User: The target is 7,8-dihydroneopterin aldolase from Elstera.

Target sequence: MPLRPTQGLRRLYVHDLEMMADIGVYPEEKGVLQPIAVSVDLLVMETEPGADDLAAVVCYATLADEIRSLVTGTRVNLVETLADRIARLCLADGRVRTARVRVEKRAVMPDARAVGVEIERSAP

Starting nanobody, numbered sequentially: QVQLVESGGGLVQPGRSLRLSCAASGYISDYNPMAWYRQAPGKQRELVASIFSGSSTRYADSVKGRFTISRDNGKNTVYLQMNSLKPEDTAVYYCNVIVEDYWGQGTQVTVSS

Here is the predicted structure of the unmutated complex.
């Protein structure tokens, strides 16, 4: 029997969360912070927001803090690796069904706004 | 490279308690989120509980109020206190370092009269 796949779900997002990261494969990048932007889009199970209670919803401010803690506490070579890690972080809340993550390096190409990766991962 | 070793599983009667431990053999940053998953026969692995850098925790609905995740950051150890165990809690329980996706070998928990 087909189900409506978005029924009972809502989108929660944080777009273009800017931060400084130690990332990249080239020797001149190692140990040097560079600007990145992280965007996440989540499909989360709906709760009854009529209670007007923060505990009833996934908190985007807490998520942003957790993403910043992850990025400042790690060094990675590839934006793909960082995106995978952020997706796993998002999915470590059982209410999150799907996480789409974009990681952009903003200072790599003077004639491009950004270069980066976007991935999508789902809970089983 | 980190190795995770779960312990504390076993056979218990319904209504009893078990405490699972997960010891890491390498460095794990204090802000690394940690989790317990479980997989029952014929089912997909499911998230049971997670603990984040600020000691914030999340639980599956099926275990809320019965299970408690905790962490000793100084010992690189994560615990799962499982109270009021039910037959449906029977599964292999796995410890996971969420961000780096390290997994242990699992420990069997069987709840049966």
């Amino acid at each position: 029997m087909p189900l409506r796949p978005t029924q009972g779900l809502r989108r929660l997002y944080v777009h273009d969360l800017e931060m400084m990261a130690d990332i990249g494969v080239y020797p001149e990048e190692k140990g040097v912070l560079q600007p990145i932007a992280v965007s996440v889009d989540l499909l989360v199970m709906e709760t009854e927001p009529g209670a007007d209670d923060l505990a009833a919803v996934v908190c985007y401010a807490t998520l942003a803090d957790e993403i910043r803690s992850l990025v400042t506490g790690t060094r990675v070579n590839l934006v793909e690796t960082l995106a995978d890690r952020i997706a796993r972080l998002c999915l470590a809340d059982g209410r999150v069904r799907t996480a789409r993550v974009r990681v952009e390096k903003r200072a790599v190409m003077p004639d491009a706004r950004a270069v980066g990766v976007e991935i999508e991962r789902s809970a089983p | 490279q980190v190795q995770l070793v779960e312990s504390g599983g076993g056979l218990v009667q319904p209504g009893r308690s078990l405490r699972l431990s997960c010891a890491a053999s390498g460095y794990i940053s204090d802000y690394n989120p940690m989790a317990w998953y479980r997989q029952a026969p014929g089912k997909q692995r499911e998230l049971v509980a997670s603990i984040f850098s600020g000691s914030s925790t999340r639980y599956a609905d099926s275990v809320k109020g019965r299970f408690t995740i905790s962490r000793d950051n100084g010992k690189n150890t994560v615990y799962l206190q499982m109270n009021s165990l039910k037959p449906e809690d029977t599964a292999v329980y796995y410890c996971n370092v969420i961000v780096e996706d390290y997994w242990g070998q699992g420990t069997q928990v069987t709840v049966s009269s």

Advisor: The structures and changes in binding described here are computed predictions, not measurements.

User: Evaluate S53G in the nanobody: better binder, worse binder, or equivalent?

Advisor: A much worse binder, by prediction. S53 lies in CDR2 and has no lasting contact with the target, yet the mutant cannot be placed reliably against it. Glycine may loosen the loop in this sequence, but the contacts don't explain the loss.

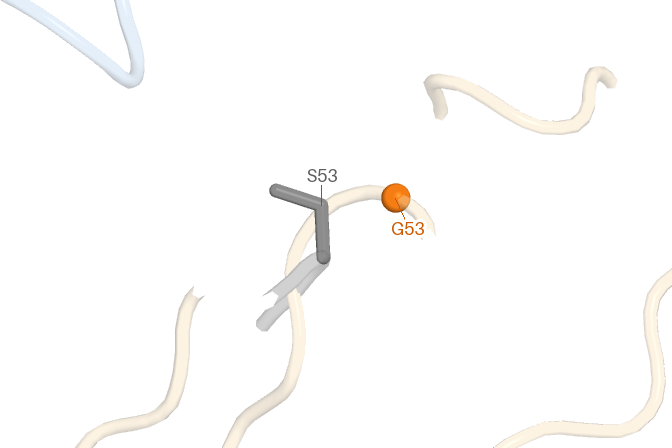
S53G, with no target residue near enough to draw; close-ups show the old side chain in gray, the new in orange and target residues in blue. These views use one predicted model apiece and draw its polar contacts as dashes; the text follows the consensus of the predictions, so the two can differ.

User: After F52K, I98L, V99T and D101T together, how well does the nanobody bind?

Advisor: Probably less well than before. In the working design, F52 of CDR2 rests against the target's E66, L89 and A92. In CDR3, I98 meets target R88 and A92, V99 meets L70 and R85 while its backbone hydrogen-bonds to R88, and D101 leans on R88. The mutant has no dependable docking position. Lysine and threonine may suit this largely nonpolar helical patch poorly, though no single substitution can be blamed.

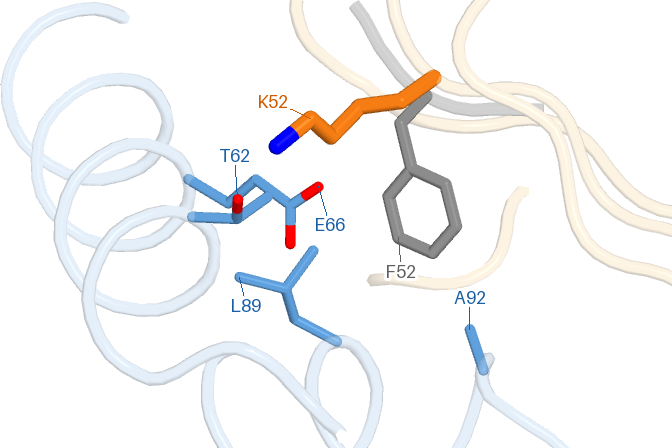
F52K, overlaid on the earlier design's pose, with target T62, E66, L89 and A92.

User: Does the mutant with F52L, I98L, V99Q and D101E retain, exceed or fall short of the working design's binding?

Advisor: It is predicted to fall far short, and how it would dock is uncertain. The leucines keep nanobody positions 52 and 98 hydrophobic but change their shape, while glutamine puts a longer, polar group where V99 meets the target's L70. Any of these, or the longer acid at 101, could spoil the fit.

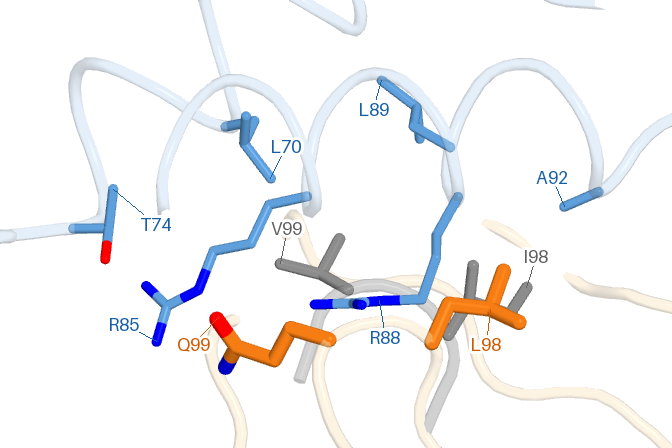
V99Q and I98L, overlaid on the earlier design's pose, with target L70, T74, R85, R88, L89 and A92.

User: Is S50L better, worse or equivalent?

Advisor: Much worse in the prediction, with no trustworthy placement. The nanobody's S50, in CDR2, hydrogen-bonds to the backbone of target A92. Leucine has no hydroxyl and takes more room, so the lost bond, crowding or both may be responsible.

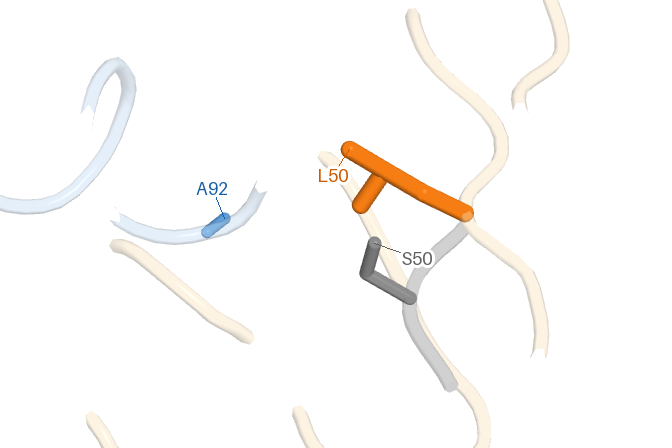
S50L beside target A92.

User: How well does it bind after S50E, I98Y, V99F and D101R?

Advisor: Probably far less well, and no clear binding arrangement emerges. Glutamate replaces the small hydrogen-bond donor facing target A92, two aromatic rings enter the snug CDR3 contact, and a positive charge arrives beside target R88. Crowding and repulsion are both plausible, but their effects can't be separated.

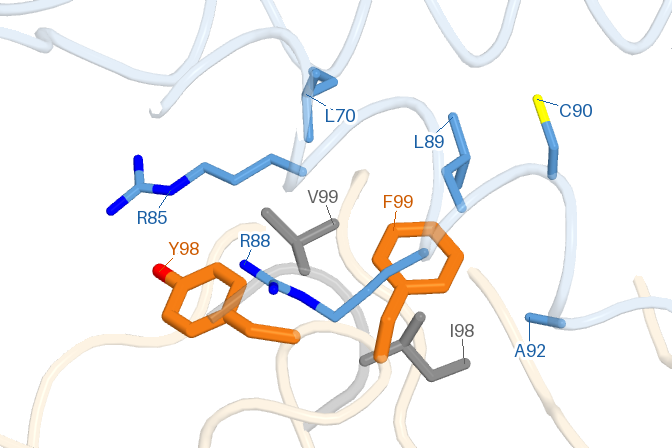
V99F and I98Y, overlaid on the earlier design's pose, with target L70, R85, R88, L89, C90 and A92.

User: Does F52H retain, exceed or fall short of the working design's binding?

Advisor: It falls far short in the prediction, and its position on the target is unresolved. Histidine keeps a flat ring but is smaller and more polar. Since this substitution stands alone, it suggests that target L89, A92 and the stem of E66 favor phenylalanine's broad nonpolar face.

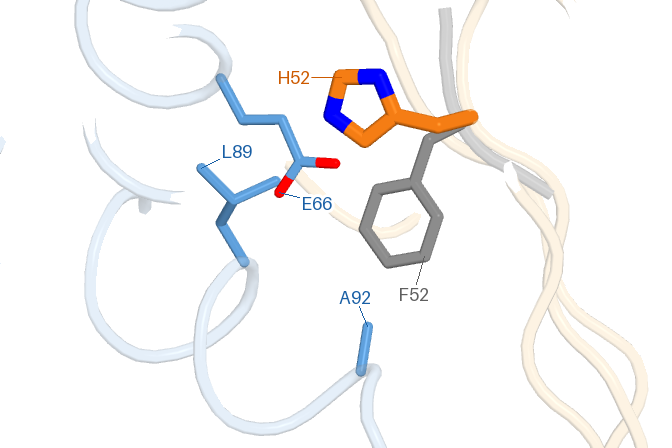
F52H, overlaid on the earlier design's pose, with target E66, L89 and A92.

User: Evaluate R58K: better, worse or equivalent?

Advisor: A worse binder, as modelled. The nanobody's R58, in CDR2, lies against target D93 and forms a salt bridge with it, close to the like-charged target R95. Lysine keeps all of that, so the contacts don't account for the drop. Arginine's flat tip may offer better hydrogen-bond geometry.

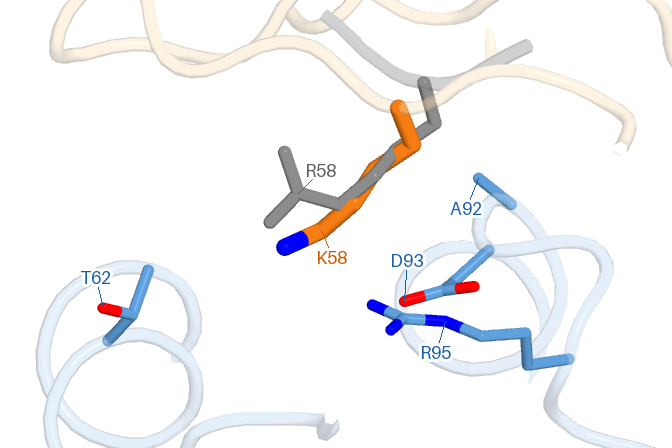
R58K with target T62, A92, D93 and R95.

User: And after R58L, how well does it bind?

Advisor: Probably much less well, with no convincing docked structure. Leucine removes the positive charge near target R95, but it can form neither a salt bridge nor a hydrogen bond with target D93. That charged loop seems to need a polar partner.

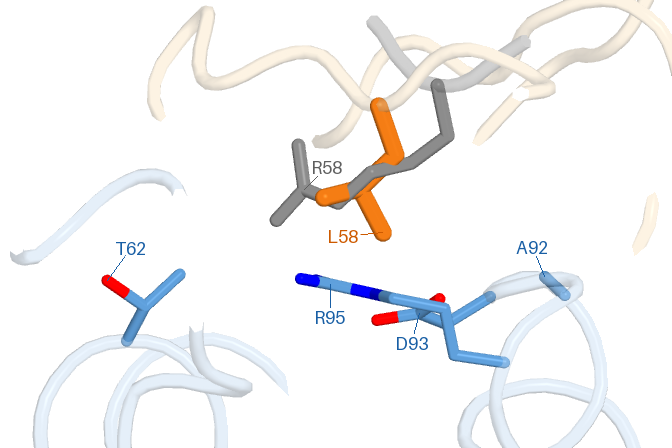
R58L with target T62, A92, D93 and R95.

User: Does the combination of F52R, I98L, V99Q and D101E retain, exceed or fall short of the working design's binding?

Advisor: It is expected to fall far short, and it cannot be positioned reliably. Arginine could in principle pair with target E66, but it gives up the ring covering target L89 and A92. The same CDR3 substitutions also fare badly alongside F52L, so the fault may lie with them as well.

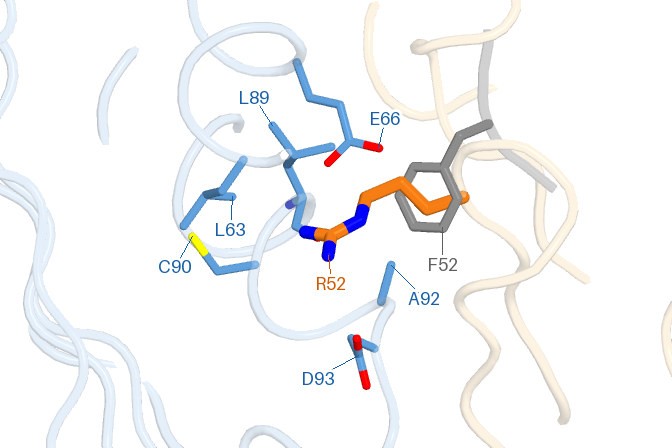
F52R with target L63, E66, L89, C90, A92 and D93.

User: Is I98V better, worse or equivalent?

Advisor: A much better binder, by prediction, and it becomes the working design. Valine keeps isoleucine's contacts with target R88 and A92, and its backbone now hydrogen-bonds to R88. In CDR1, the nanobody's Y31, already against target G73, also reaches S69 and L70. Trimming one methyl group plausibly lets the nanobody settle closer to the helices.

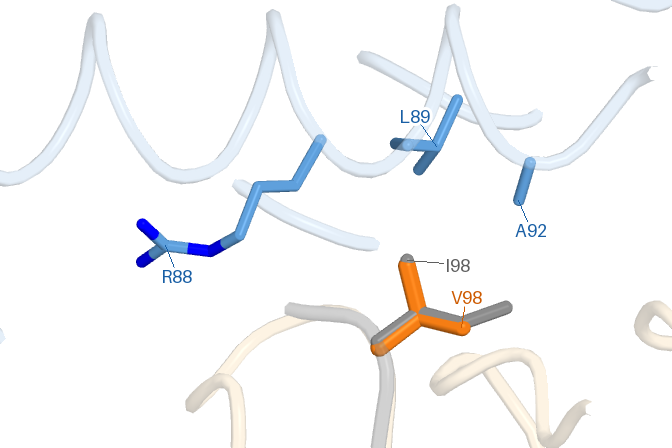
I98V with target R88, L89 and A92.

User: With V98 in place, how well does it bind after E100D?

Advisor: Probably better than before, so D100 is carried forward too. E100, in CDR3, only grazes target R85 and R88, and aspartate just brushes R85. The gains appear elsewhere: nanobody Y31 meets target T74, V99 meets L89, and framework Q44 meets P124. The shorter acid may help indirectly by letting the loop seat differently.

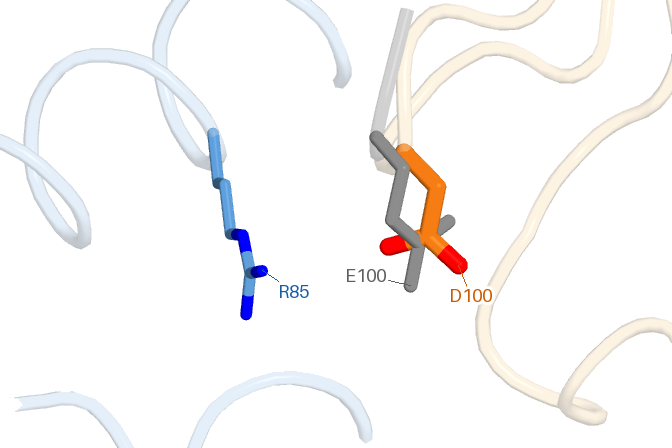
E100D beside target R85.

User: Does adding S29P, M34L, S53G and S55G retain, exceed or fall short of the working design's binding?

Advisor: The mutant is predicted to exceed it and becomes the working design. None of these CDR1 and CDR2 positions holds a steady target contact before or after, but nanobody D100 now forms a salt bridge with target R85. Altered loop shape is a possible cause, with no one substitution earning the credit. S53G, so damaging alone in the starting sequence, is tolerated in this setting.

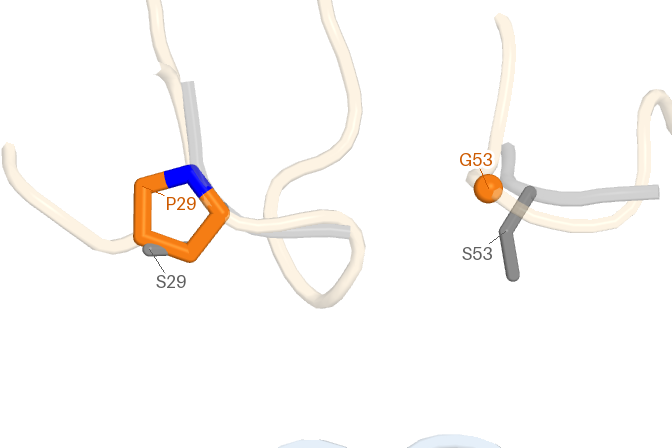
S29P and S53G, with no target residue near enough to draw.

User: Evaluate R58H: better, worse or equivalent?

Advisor: About equivalent in the prediction, so the working design keeps R58. Histidine gives up the salt bridge but still lies against target D93, and hydrogen-bonds to both D93 and R95. Nanobody Y31 picks up target S69, F52 reaches D93, and the G54 backbone bonds to E66, while framework L47 loses D93. Well-placed hydrogen bonds, without the repulsion from target R95, can apparently stand in for the charge pair.

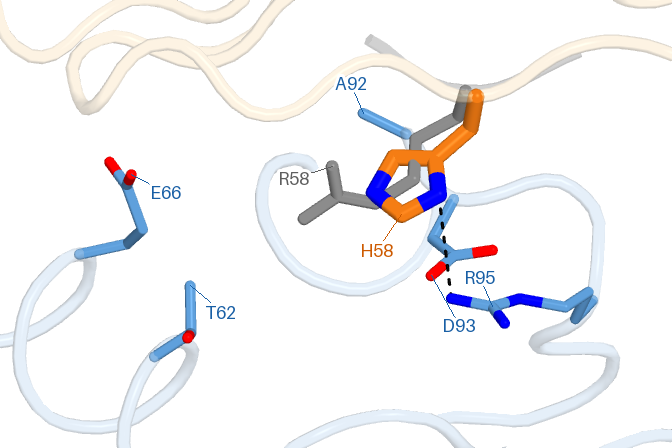
R58H with target T62, E66, A92, D93 and R95.

User: After P33S, how well does it bind?

Advisor: Probably far less well. The ring of P33, in CDR1, sits against target L89 and A92, whereas serine hardly reaches either. The mutant likely loses both a nonpolar contact and proline's restraint on the loop.

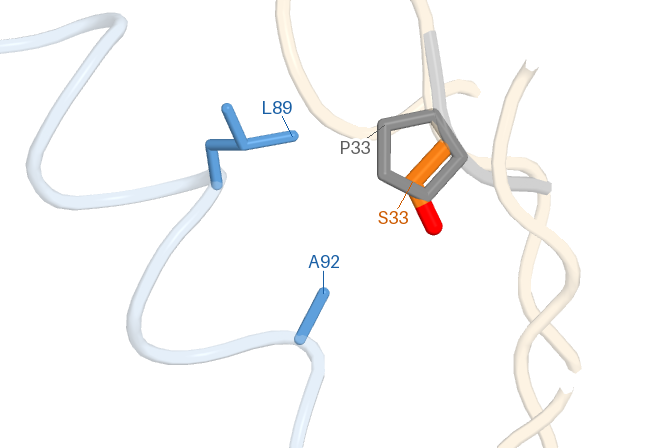
P33S with target L89 and A92.

User: Does the mutant with Y31L, P33K, S56R and R58N retain, exceed or fall short of the working design's binding?

Advisor: It is computed to fall far short, with no reliable docking. It replaces the tyrosine against target L70, G73 and T74, puts a charge where proline meets L89 and A92, and removes the salt bridge to D93. Nanobody S56 has no steady contact to lose. The results for P33S and R58K show that two of these positions are sensitive, but the blame here can't be divided.

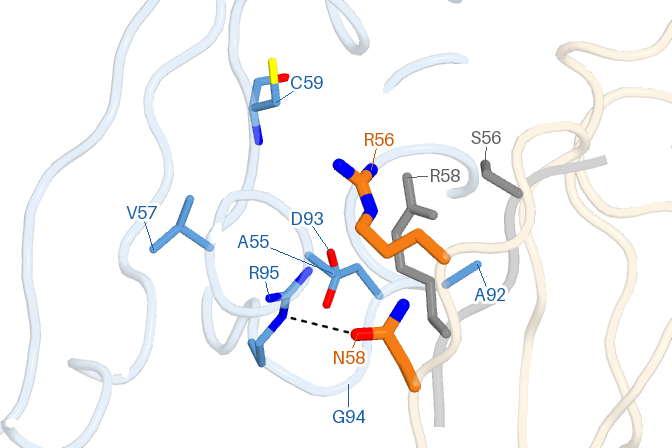
R58N and S56R with target A55, V57, C59, A92, D93, G94 and R95.

User: Are Y31N, R58D, V98Y and V99R together better, worse or equivalent?

Advisor: Much worse by prediction, and the docking is again uncertain. Aspartate would face the like-charged target D93, and arginine would approach target R85 and R88. Tyrosine adds bulk at nanobody position 98, where trimming helps, and asparagine removes the ring at 31. Each is a plausible contributor.

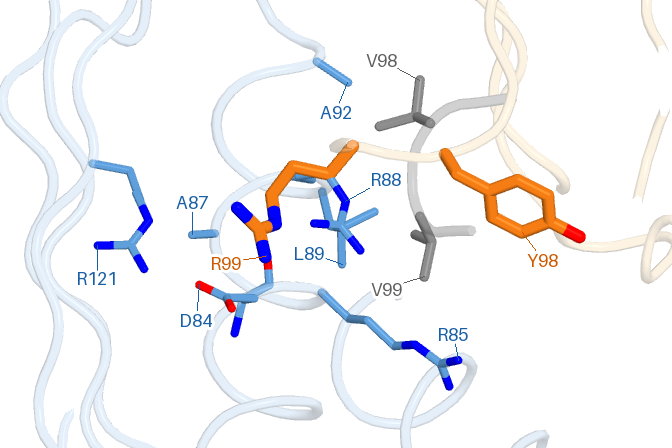
V98Y and V99R, overlaid on the earlier design's pose, with target D84, R85, A87, R88, L89, A92 and R121.

User: How well does it bind after Y31G?

Advisor: Probably far less well. Tyrosine covers target L70, G73 and T74, while glycine only skims S69, L70 and L89. Nanobody V98 also loses its backbone hydrogen bond to target R88. New contacts form, S50 against target A92, an S56 hydrogen bond to E66 and a D101 salt bridge to R88, but they don't compensate. The ring appears to anchor this edge of the interface.

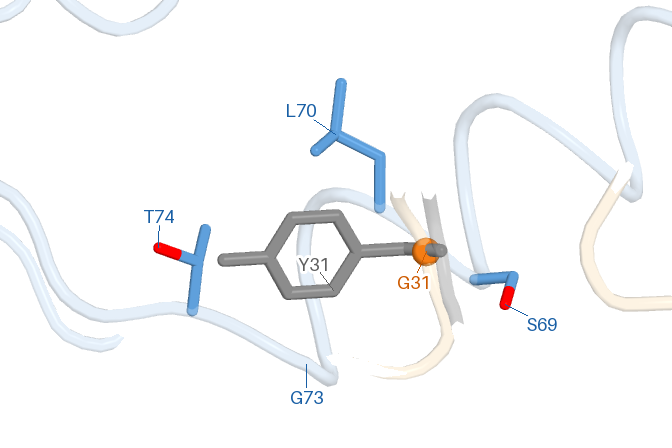
Y31G with target S69, L70, G73 and T74.

User: Which design comes out best, and what does this target want from a binder?

Advisor: The best carries S29P, M34L, S53G, S55G, I98V and E100D. It is predicted to bind far better than the starting nanobody, with a confidently modelled interface.

Final sequence: QVQLVESGGGLVQPGRSLRLSCAASGYIPDYNPLAWYRQAPGKQRELVASIFGGGSTRYADSVKGRFTISRDNGKNTVYLQMNSLKPEDTAVYYCNVVVDDYWGQGTQVTVSS

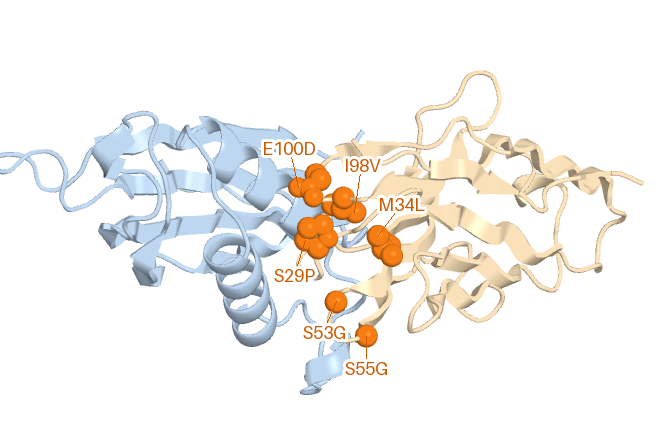
The final complex, with the target in pale blue, the nanobody in pale orange and side chains that differ from the start as orange spheres.

The predictions favor close nonpolar cover of the target's helices around L70, L89 and A92. On the nanobody, that means a large ring at Y31, proline at 33, phenylalanine at 52, and compact valines at 98 and 99 whose backbones hydrogen-bond to target R88. The preference at 99 is less certain, since it changes only in combinations.

Around that core, they favor a small hydroxyl at nanobody position 50 for the backbone of target A92, arginine or histidine at 58 for target D93, and a short acid at 100 near target R85. Nanobody D101, L47 and Q44 add contacts that are not tested individually.

They disfavor stripping the rings from nanobody positions 31 and 33, a more polar ring at 52, leucine at 50 or 58, and lysine at 58. Bulky or positive residues in CDR3 also look unfavorable, though that evidence comes only from combined substitutions.